Q: What is the target, and where does the binder sit?

A: It is a bacterial addiction module toxin of the RelE/StbE family. The binder, a nanobody, sits against a helical face and a neighbouring strand. All structures and binding effects described here are predicted by computation, not measured.

Q: Here is the target sequence: MVRINWTDQAVYDLKEIADFISKDSVKYARFQVKRLKTRTDILKTNPFSGQNTDFFNDKTIRQLTEGSYIIIYKIINESRIDILTVHHTARNLNKRNLGL

And the starting nanobody, numbered sequentially along its chain: EVQLQASGGGFVQPGGSLRLSCAASGAISGIIITGWFRQAPGKEREFVSAISGSSRPSHYYADSVKGRFTISRDNSKNTVYLQMNSLRAEDTATYYCAWLALVSPNDIEEYWGQGTQVTVSS

Co-folded model of the target and the binder:
């Protein structure tokens, strides 16, 4: 079974998303974070189900879309996937610390 | 597994105070957001207050409790508190704590306490 690991950057991103939404609705903030987490569950059985991102020139770095958010992940090996970041579709990915 | 224990409820007169506690046990490695919800009989569960998991946490309150309730967190005890002052009859409800947290070995889950009854009556 493939294990999902949430990197420090990805956890930070979820906290920031929750804080941003919580200014208007804490209930919806919690719902959105749960949706993002649930979206990644398919990777436990289908690691390559996300789209390849040619931006990184690395076939193991892939993405999932959930609403207005993009989830960037890396297939580390046969048993591990790292969630690298979660960001709004309009944001500049080059400014994030992905550890690549 | 993570378990939440809510406590501190009771009977108070209008204008009184109570302090609710919600202690988490288990292997919590990160907190996204924690807070309190309440449900009166025959009503939907409603948001009361929340505190963010950021290192400089933000505090959120429903309009109906702003200025009367204060949420806080003690990370050394994995405990969230709700100080409730100037209680009113409409604050009568079962109060539930909820944690959205990262647990070992790196899973994000939502946990709910069993609830604690707050009754404000003359």

How do they meet?

A: The binder's CDR1 touches target L14, K15 and V33, while CDR2 and framework residues cover D19, V26 and their neighbours. CDR3 reaches target N5 and W6 on the strand and the basic helix residues R30, K34 and K37.

Q: Trial 1 makes binder substitutions S54G, N106T and I108L. What happens?

A: Originally, S54 hydrogen-bonds to target D19, N106 to N5, and I108 rests against W6 and K37. The variant scores far below the start, with no reliable placement on the target. Lost hydrogen bonds may matter, but no single substitution can be blamed.

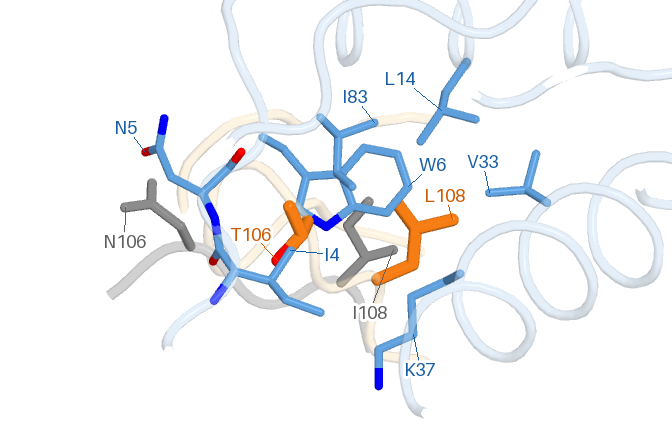
Overlay of N106T and I108L near target N5, W6 and K37, with old side chains gray, new ones orange and target residues blue. Dashes in these pictures mark polar contacts in a single prediction; some don't hold up in repeat predictions, and the text doesn't count them.

Q: What about D107Q and E109D in trial 2?

A: Both original residues form salt bridges with target K37. This design underperforms the start in silico by a wide margin. Neither replacement holds a steady contact, plausibly because glutamine lacks the charge and aspartate the reach, although binder L100 gains contact with R30.

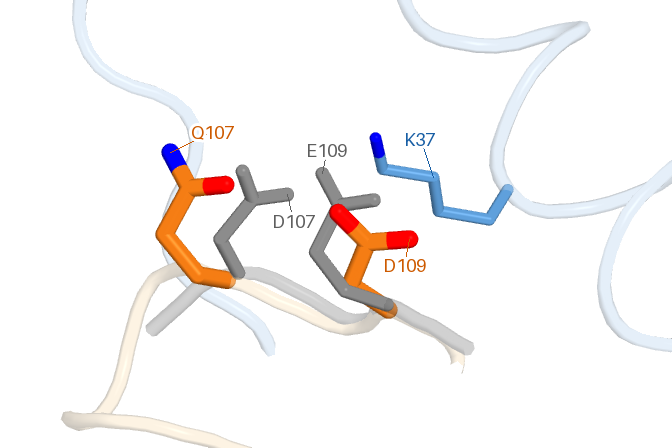
D107Q and E109D beside target K37.

Q: Trial 3 combines I33L, L102F and E110D. How does it fare?

A: I33 only grazes target S22, V26 and R30, and L102 grazes W6 and V11; E110 lies against R30 and K34, pairing with both charges. The combination scores above the start and becomes the running best. L33 now meets target A18, and F102 covers W6, V11 and L14. D110 keeps both salt bridges, while binder E109 loses its bridge to K37. Fuller hydrophobic packing probably helps, though the credit cannot be divided.

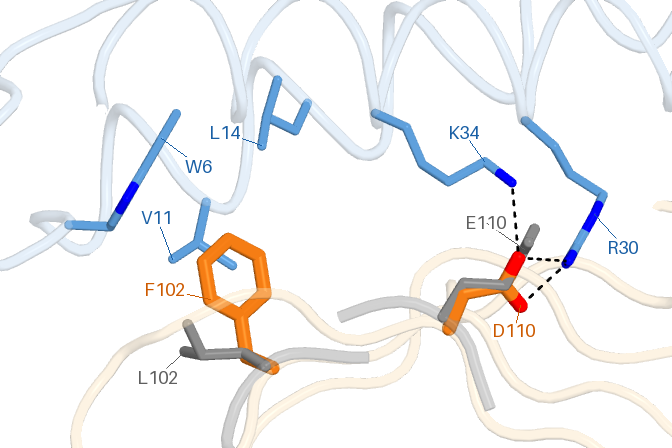
E110D and L102F with target W6, V11, L14, R30 and K34.

Q: And trial 4, N106G with D110E?

A: N106 hydrogen-bonds to target N5, and D110 pairs with R30 and K34. The result is far below the running best. E110 retains both salt bridges, but G106 merely brushes I4 and W6, suggesting that glycine loosens the loop's hold on the strand.

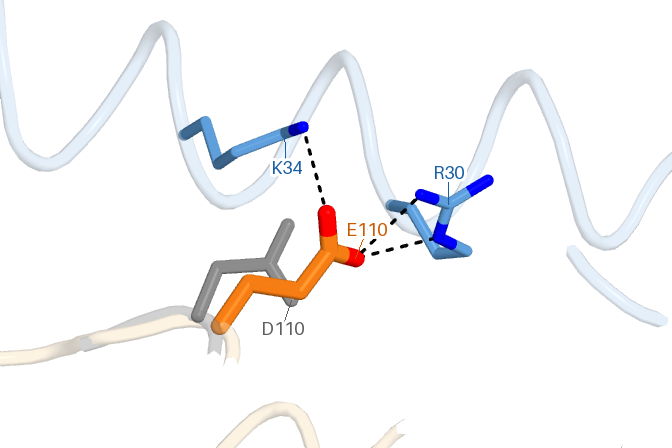
D110E beside target R30 and K34.

Q: What do L33N and D110Y do in trial 5?

A: L33 contacts target A18, and D110 bridges R30 and K34. The pair underperforms heavily in silico. The nanobody is modelled in another position, with N33 at target I70 and the T89 backbone, and Y110 against L93. Removing a nonpolar contact and a charge together may disfavor the original site.

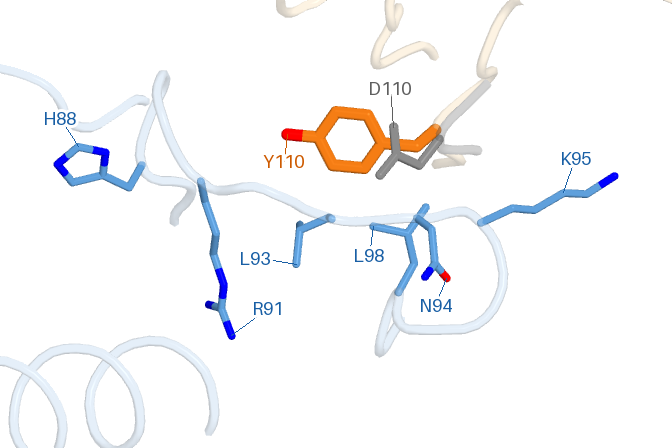
Overlay of D110Y near target R91, L93 and N94.

Q: Trial 6 brings N106L and D110Q. What follows?

A: These replace the partners of target N5 and of R30 and K34. The design scores far below the running best. It docks differently, L106 touching target R91 and Q110 meeting F55 and the F56 backbone. A likely reason is that leucine cannot supply the side-chain hydrogen bond, nor glutamine the salt bridges.

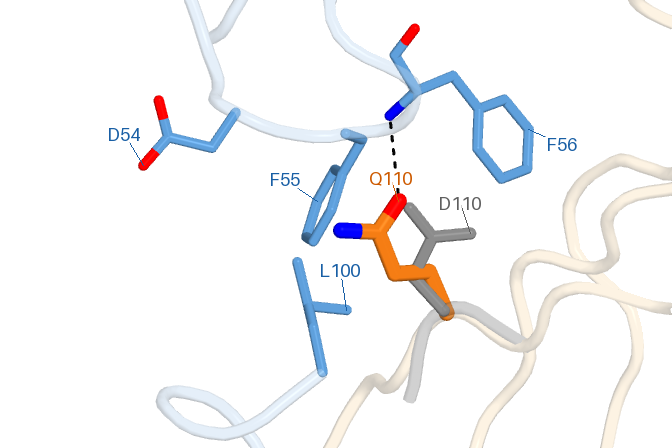
Overlay of D110Q near target D54, F55 and F56.

Q: How about I108T with D110Q in trial 7?

A: In the running best, I108 nestles among target W6, L14, V33 and K37, and D110 pairs with R30 and K34. This variant also underperforms greatly in silico. No dependable binding arrangement emerges, perhaps because hydrophobic bulk and negative charge disappear at once.

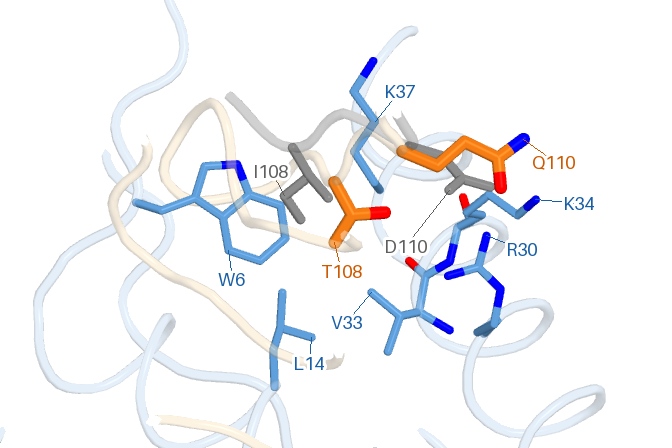
Overlay of D110Q and I108T near target W6, L14, R30, V33, K34 and K37.

Q: Trial 8 has I31W, I108Q and D110W. What is predicted?

A: I31 skims target K15, while I108 and D110 have the contacts just described. The trio scores far below the running best. In a different placement, Q108 hydrogen-bonds to target Q63, W110 lies along T53 to F55, and W31 finds no stable partner. Glutamine in a largely nonpolar spot and tryptophan in place of an acid probably suit the original face poorly.

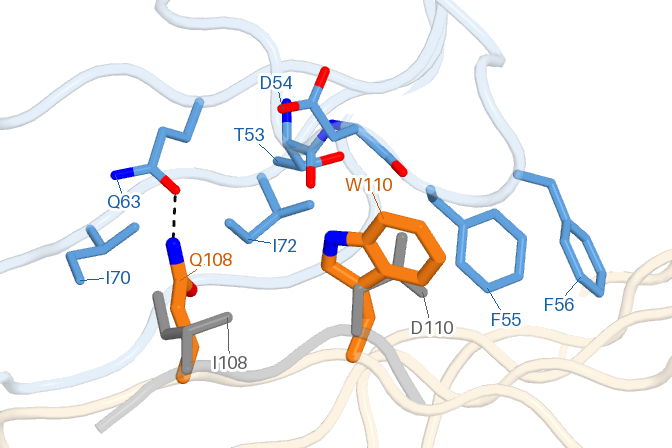
Overlay of D110W and I108Q near target T53, D54, F55 and Q63.

Q: And S54R with D110F in trial 9?

A: S54 now only brushes target D19; D110 holds R30 and K34. The variant scores below the running best. The binder relocates, with R54 contacting target Q9 and forming a salt bridge to D13, and F110 against F55 and F56. These contacts apparently do not make up for the original ones.

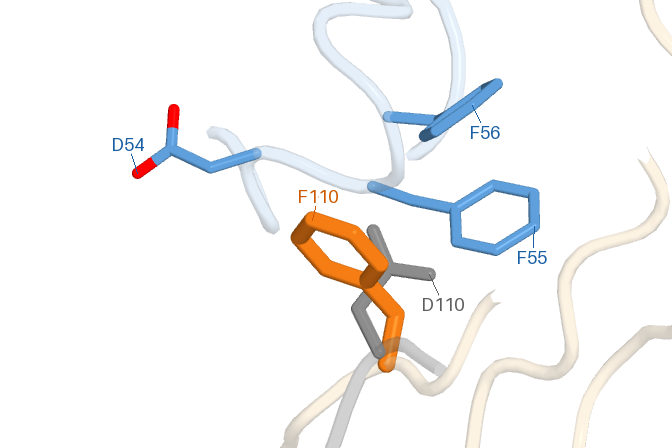
Overlay of D110F near target D54, F55 and F56.

Q: Trial 10 applies N106T and I108L. How does that go?

A: N106 bonds to target N5, and I108 touches W6, L14, V33 and K37. This design outperforms the running best in silico and takes its place. T106 lies against target R3 and I4, and L108 against K37. Binder P105 gains a backbone-to-backbone hydrogen bond with W6, and binder I32 contacts L14, so the loop may sit better along the strand. The same pair appears in trial 1, so the contrast points to S54G or to the substitutions adopted in between.

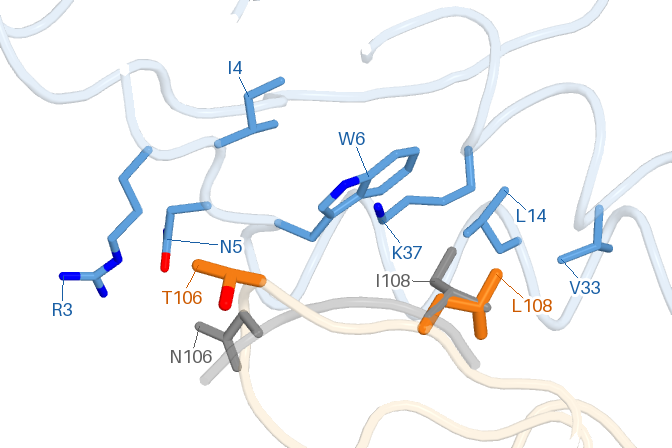
I108L and N106T with target R3, I4, N5, W6 and K37.

Q: What comes of L100S and F102R in trial 11?

A: Binder L100 leans on target R30, V33 and K34, and F102 covers W6, V11 and L14. The design falls far below the new running best, and its position is unresolved. Serine probably offers too little nonpolar surface, while arginine brings charge to a hydrophobic patch on an already basic face.

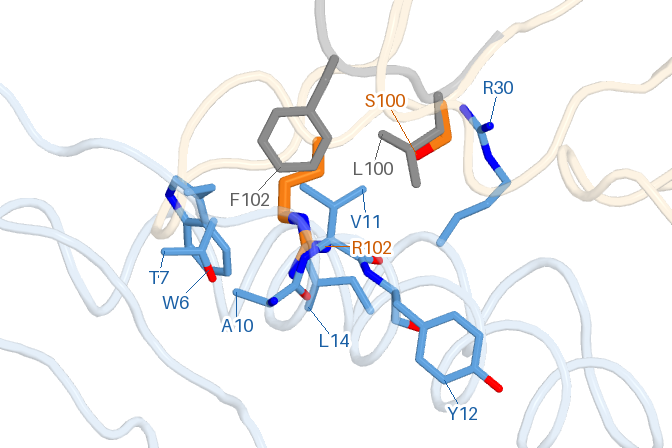
Overlay of F102R and L100S near target W6, V11, L14 and R30.

Q: Trial 12 pairs I31L with L100G. What happens?

A: I31 lightly touches target K15, and binder L100 contacts R30, V33 and K34. In silico, the pair underperforms sharply. Neither new residue keeps a steady contact, and the binder shifts, parting L33 from target A18 and D110 from K34. The leucine at 100 may brace the surrounding interface.

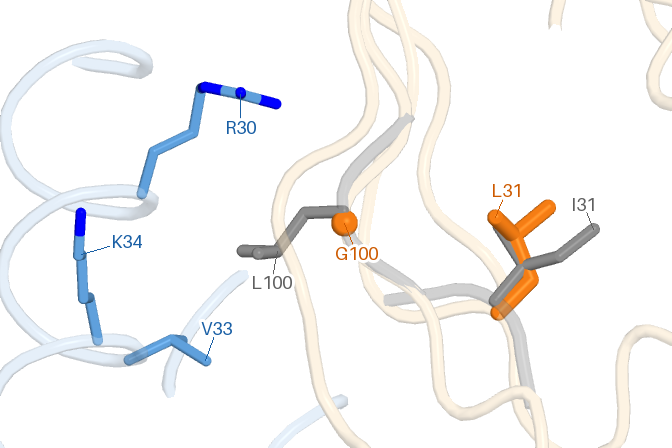
L100G and I31L with target R30, V33 and K34.

Q: And trial 13, with A50M, L100S and F102L?

A: A50 sits against target V26, binder L100 against R30, V33 and K34, and F102 on the W6 patch. The variant scores far below the running best. It settles elsewhere, with M50 on target F56, I61 and K74, S100 on F56 and L102 on H87. Crowding at 50 and reduced CDR3 packing could both contribute.

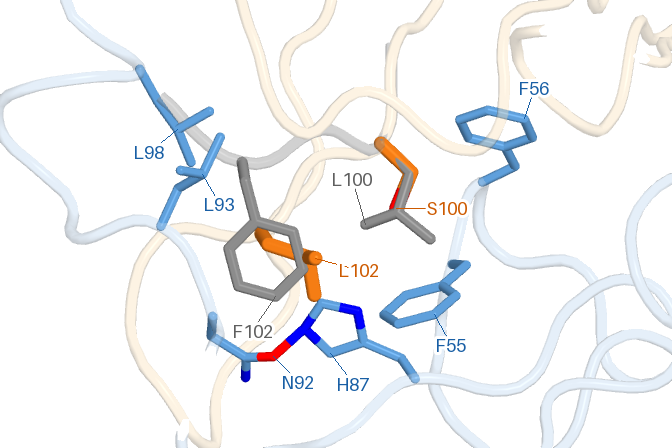
Overlay of F102L and L100S near target F55, F56 and H87.

Q: Trial 14 introduces F102W, T106S and D110E. How do they compare?

A: F102 covers target W6, V11 and L14, T106 touches R3 and I4, and D110 pairs with R30 and K34. The design underperforms the running best in silico. W102 keeps the patch and adds K37, S106 hydrogen-bonds to the I4 backbone, and E110 keeps both bridges. Packing on R3 is lost, as is binder Y60's on K23, but the contacts do not clearly explain the result.

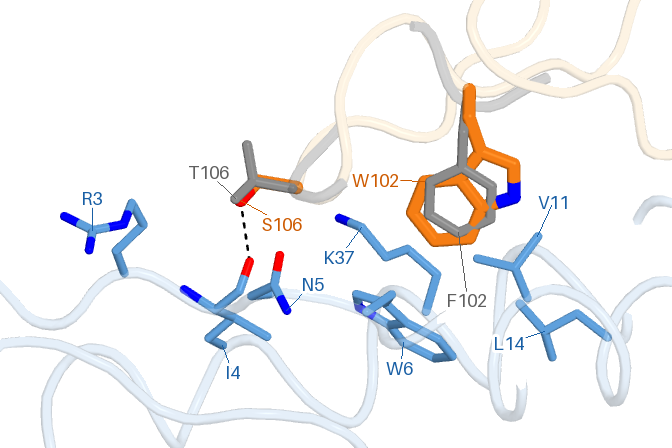
F102W and T106S with target R3, I4, W6, V11, L14 and K37.

Q: What about L33A and P105G in trial 15?

A: L33 meets target A18, and the P105 backbone bonds to that of W6. This scores far below the running best. A33 has no lasting contact, G105 only grazes N5 and W6, and binder Y60 loses K23. Alanine is probably too short, and glycine may relax a loop shape that proline holds.

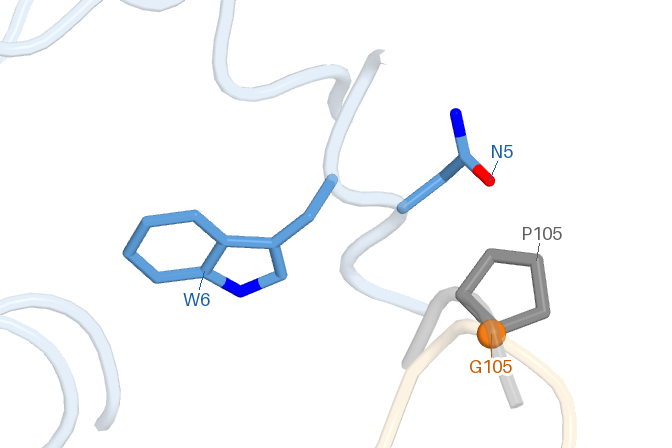
P105G beside target N5 and W6.

Q: Trial 16 makes L33A, S58T and T106D. What is the outcome?

A: L33 contacts target A18, S58 skims D19, and T106 rests on R3 and I4. The variant underperforms greatly in silico. A33 again loses A18, T58 still skims D19, and binder I32 loses L14. D106 touches I4 and forms salt bridges with target K37 and K44, but also approaches the negative D41. Repulsion and lost packing may outweigh the new bridges.

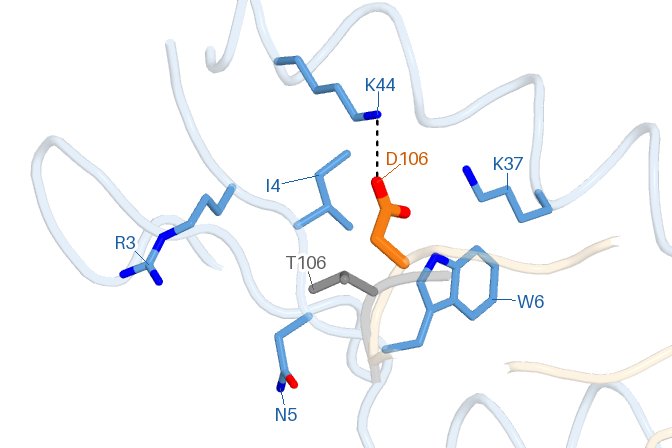
T106D with target R3, I4, K37 and K44.

Q: And S52R, G53Q and D110Y in trial 17?

A: S52 and G53 make glancing contact with target D19 and K15 respectively, and D110 bridges R30 and K34. The design scores far below the running best, with no trustworthy placement. Added bulk in CDR2 and the missing acid are both plausible causes.

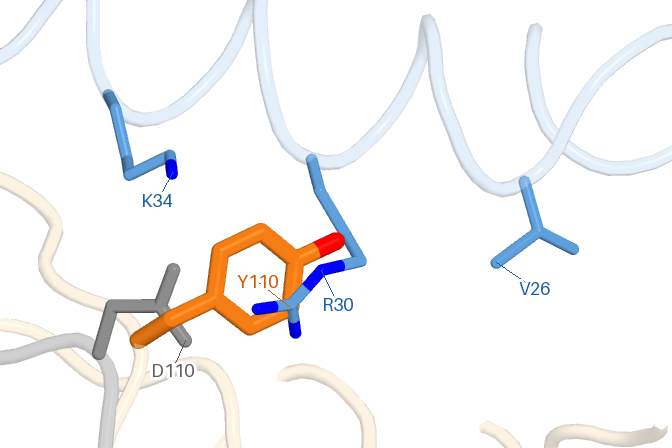
Overlay of D110Y near target V26, R30 and K34.

Q: Which design is best overall?

A: The trial 10 design, which carries I33L, L102F, N106T, I108L and E110D. It scores far above the start, and its interface is predicted with confidence.

Its sequence is: EVQLQASGGGFVQPGGSLRLSCAASGAISGIILTGWFRQAPGKEREFVSAISGSSRPSHYYADSVKGRFTISRDNSKNTVYLQMNSLRAEDTATYYCAWLAFVSPTDLEDYWGQGTQVTVSS

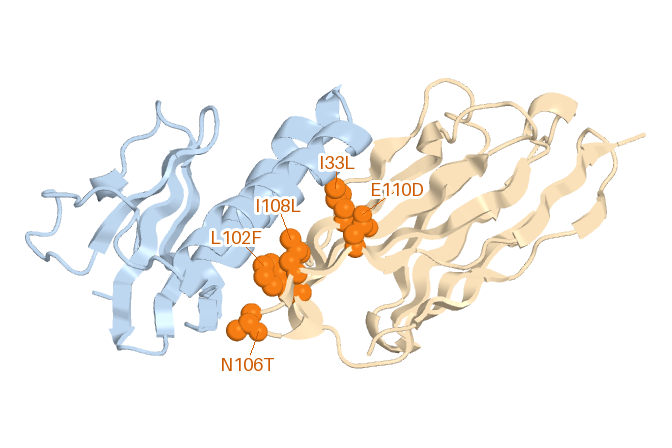
The whole final complex, with the target pale blue, the binder pale orange and side chains that differ from the start as orange spheres.

Q: What does this target want from a binder?

A: The predictions favor hydrophobic packing beside an acid. On the binder, that means phenylalanine at 102 over target W6, V11 and L14, leucine at 100 against R30, V33 and K34, leucine at 33 on A18, and aspartate at 110 pairing with R30 and K34. They also favor P105 and T106 along the target's strand, with L108 on K37. Binder I32, F37, F47, A50 and Y60 complete the interface, with Y60 hydrogen-bonding to target D19.

The predictions disfavor designs with an uncharged residue at 110, glycine at 100, 105 or 106, or small or polar replacements for the hydrophobic side chains at 33, 100, 102 and 108. Every trial changes several residues, so these preferences are inferred from combinations.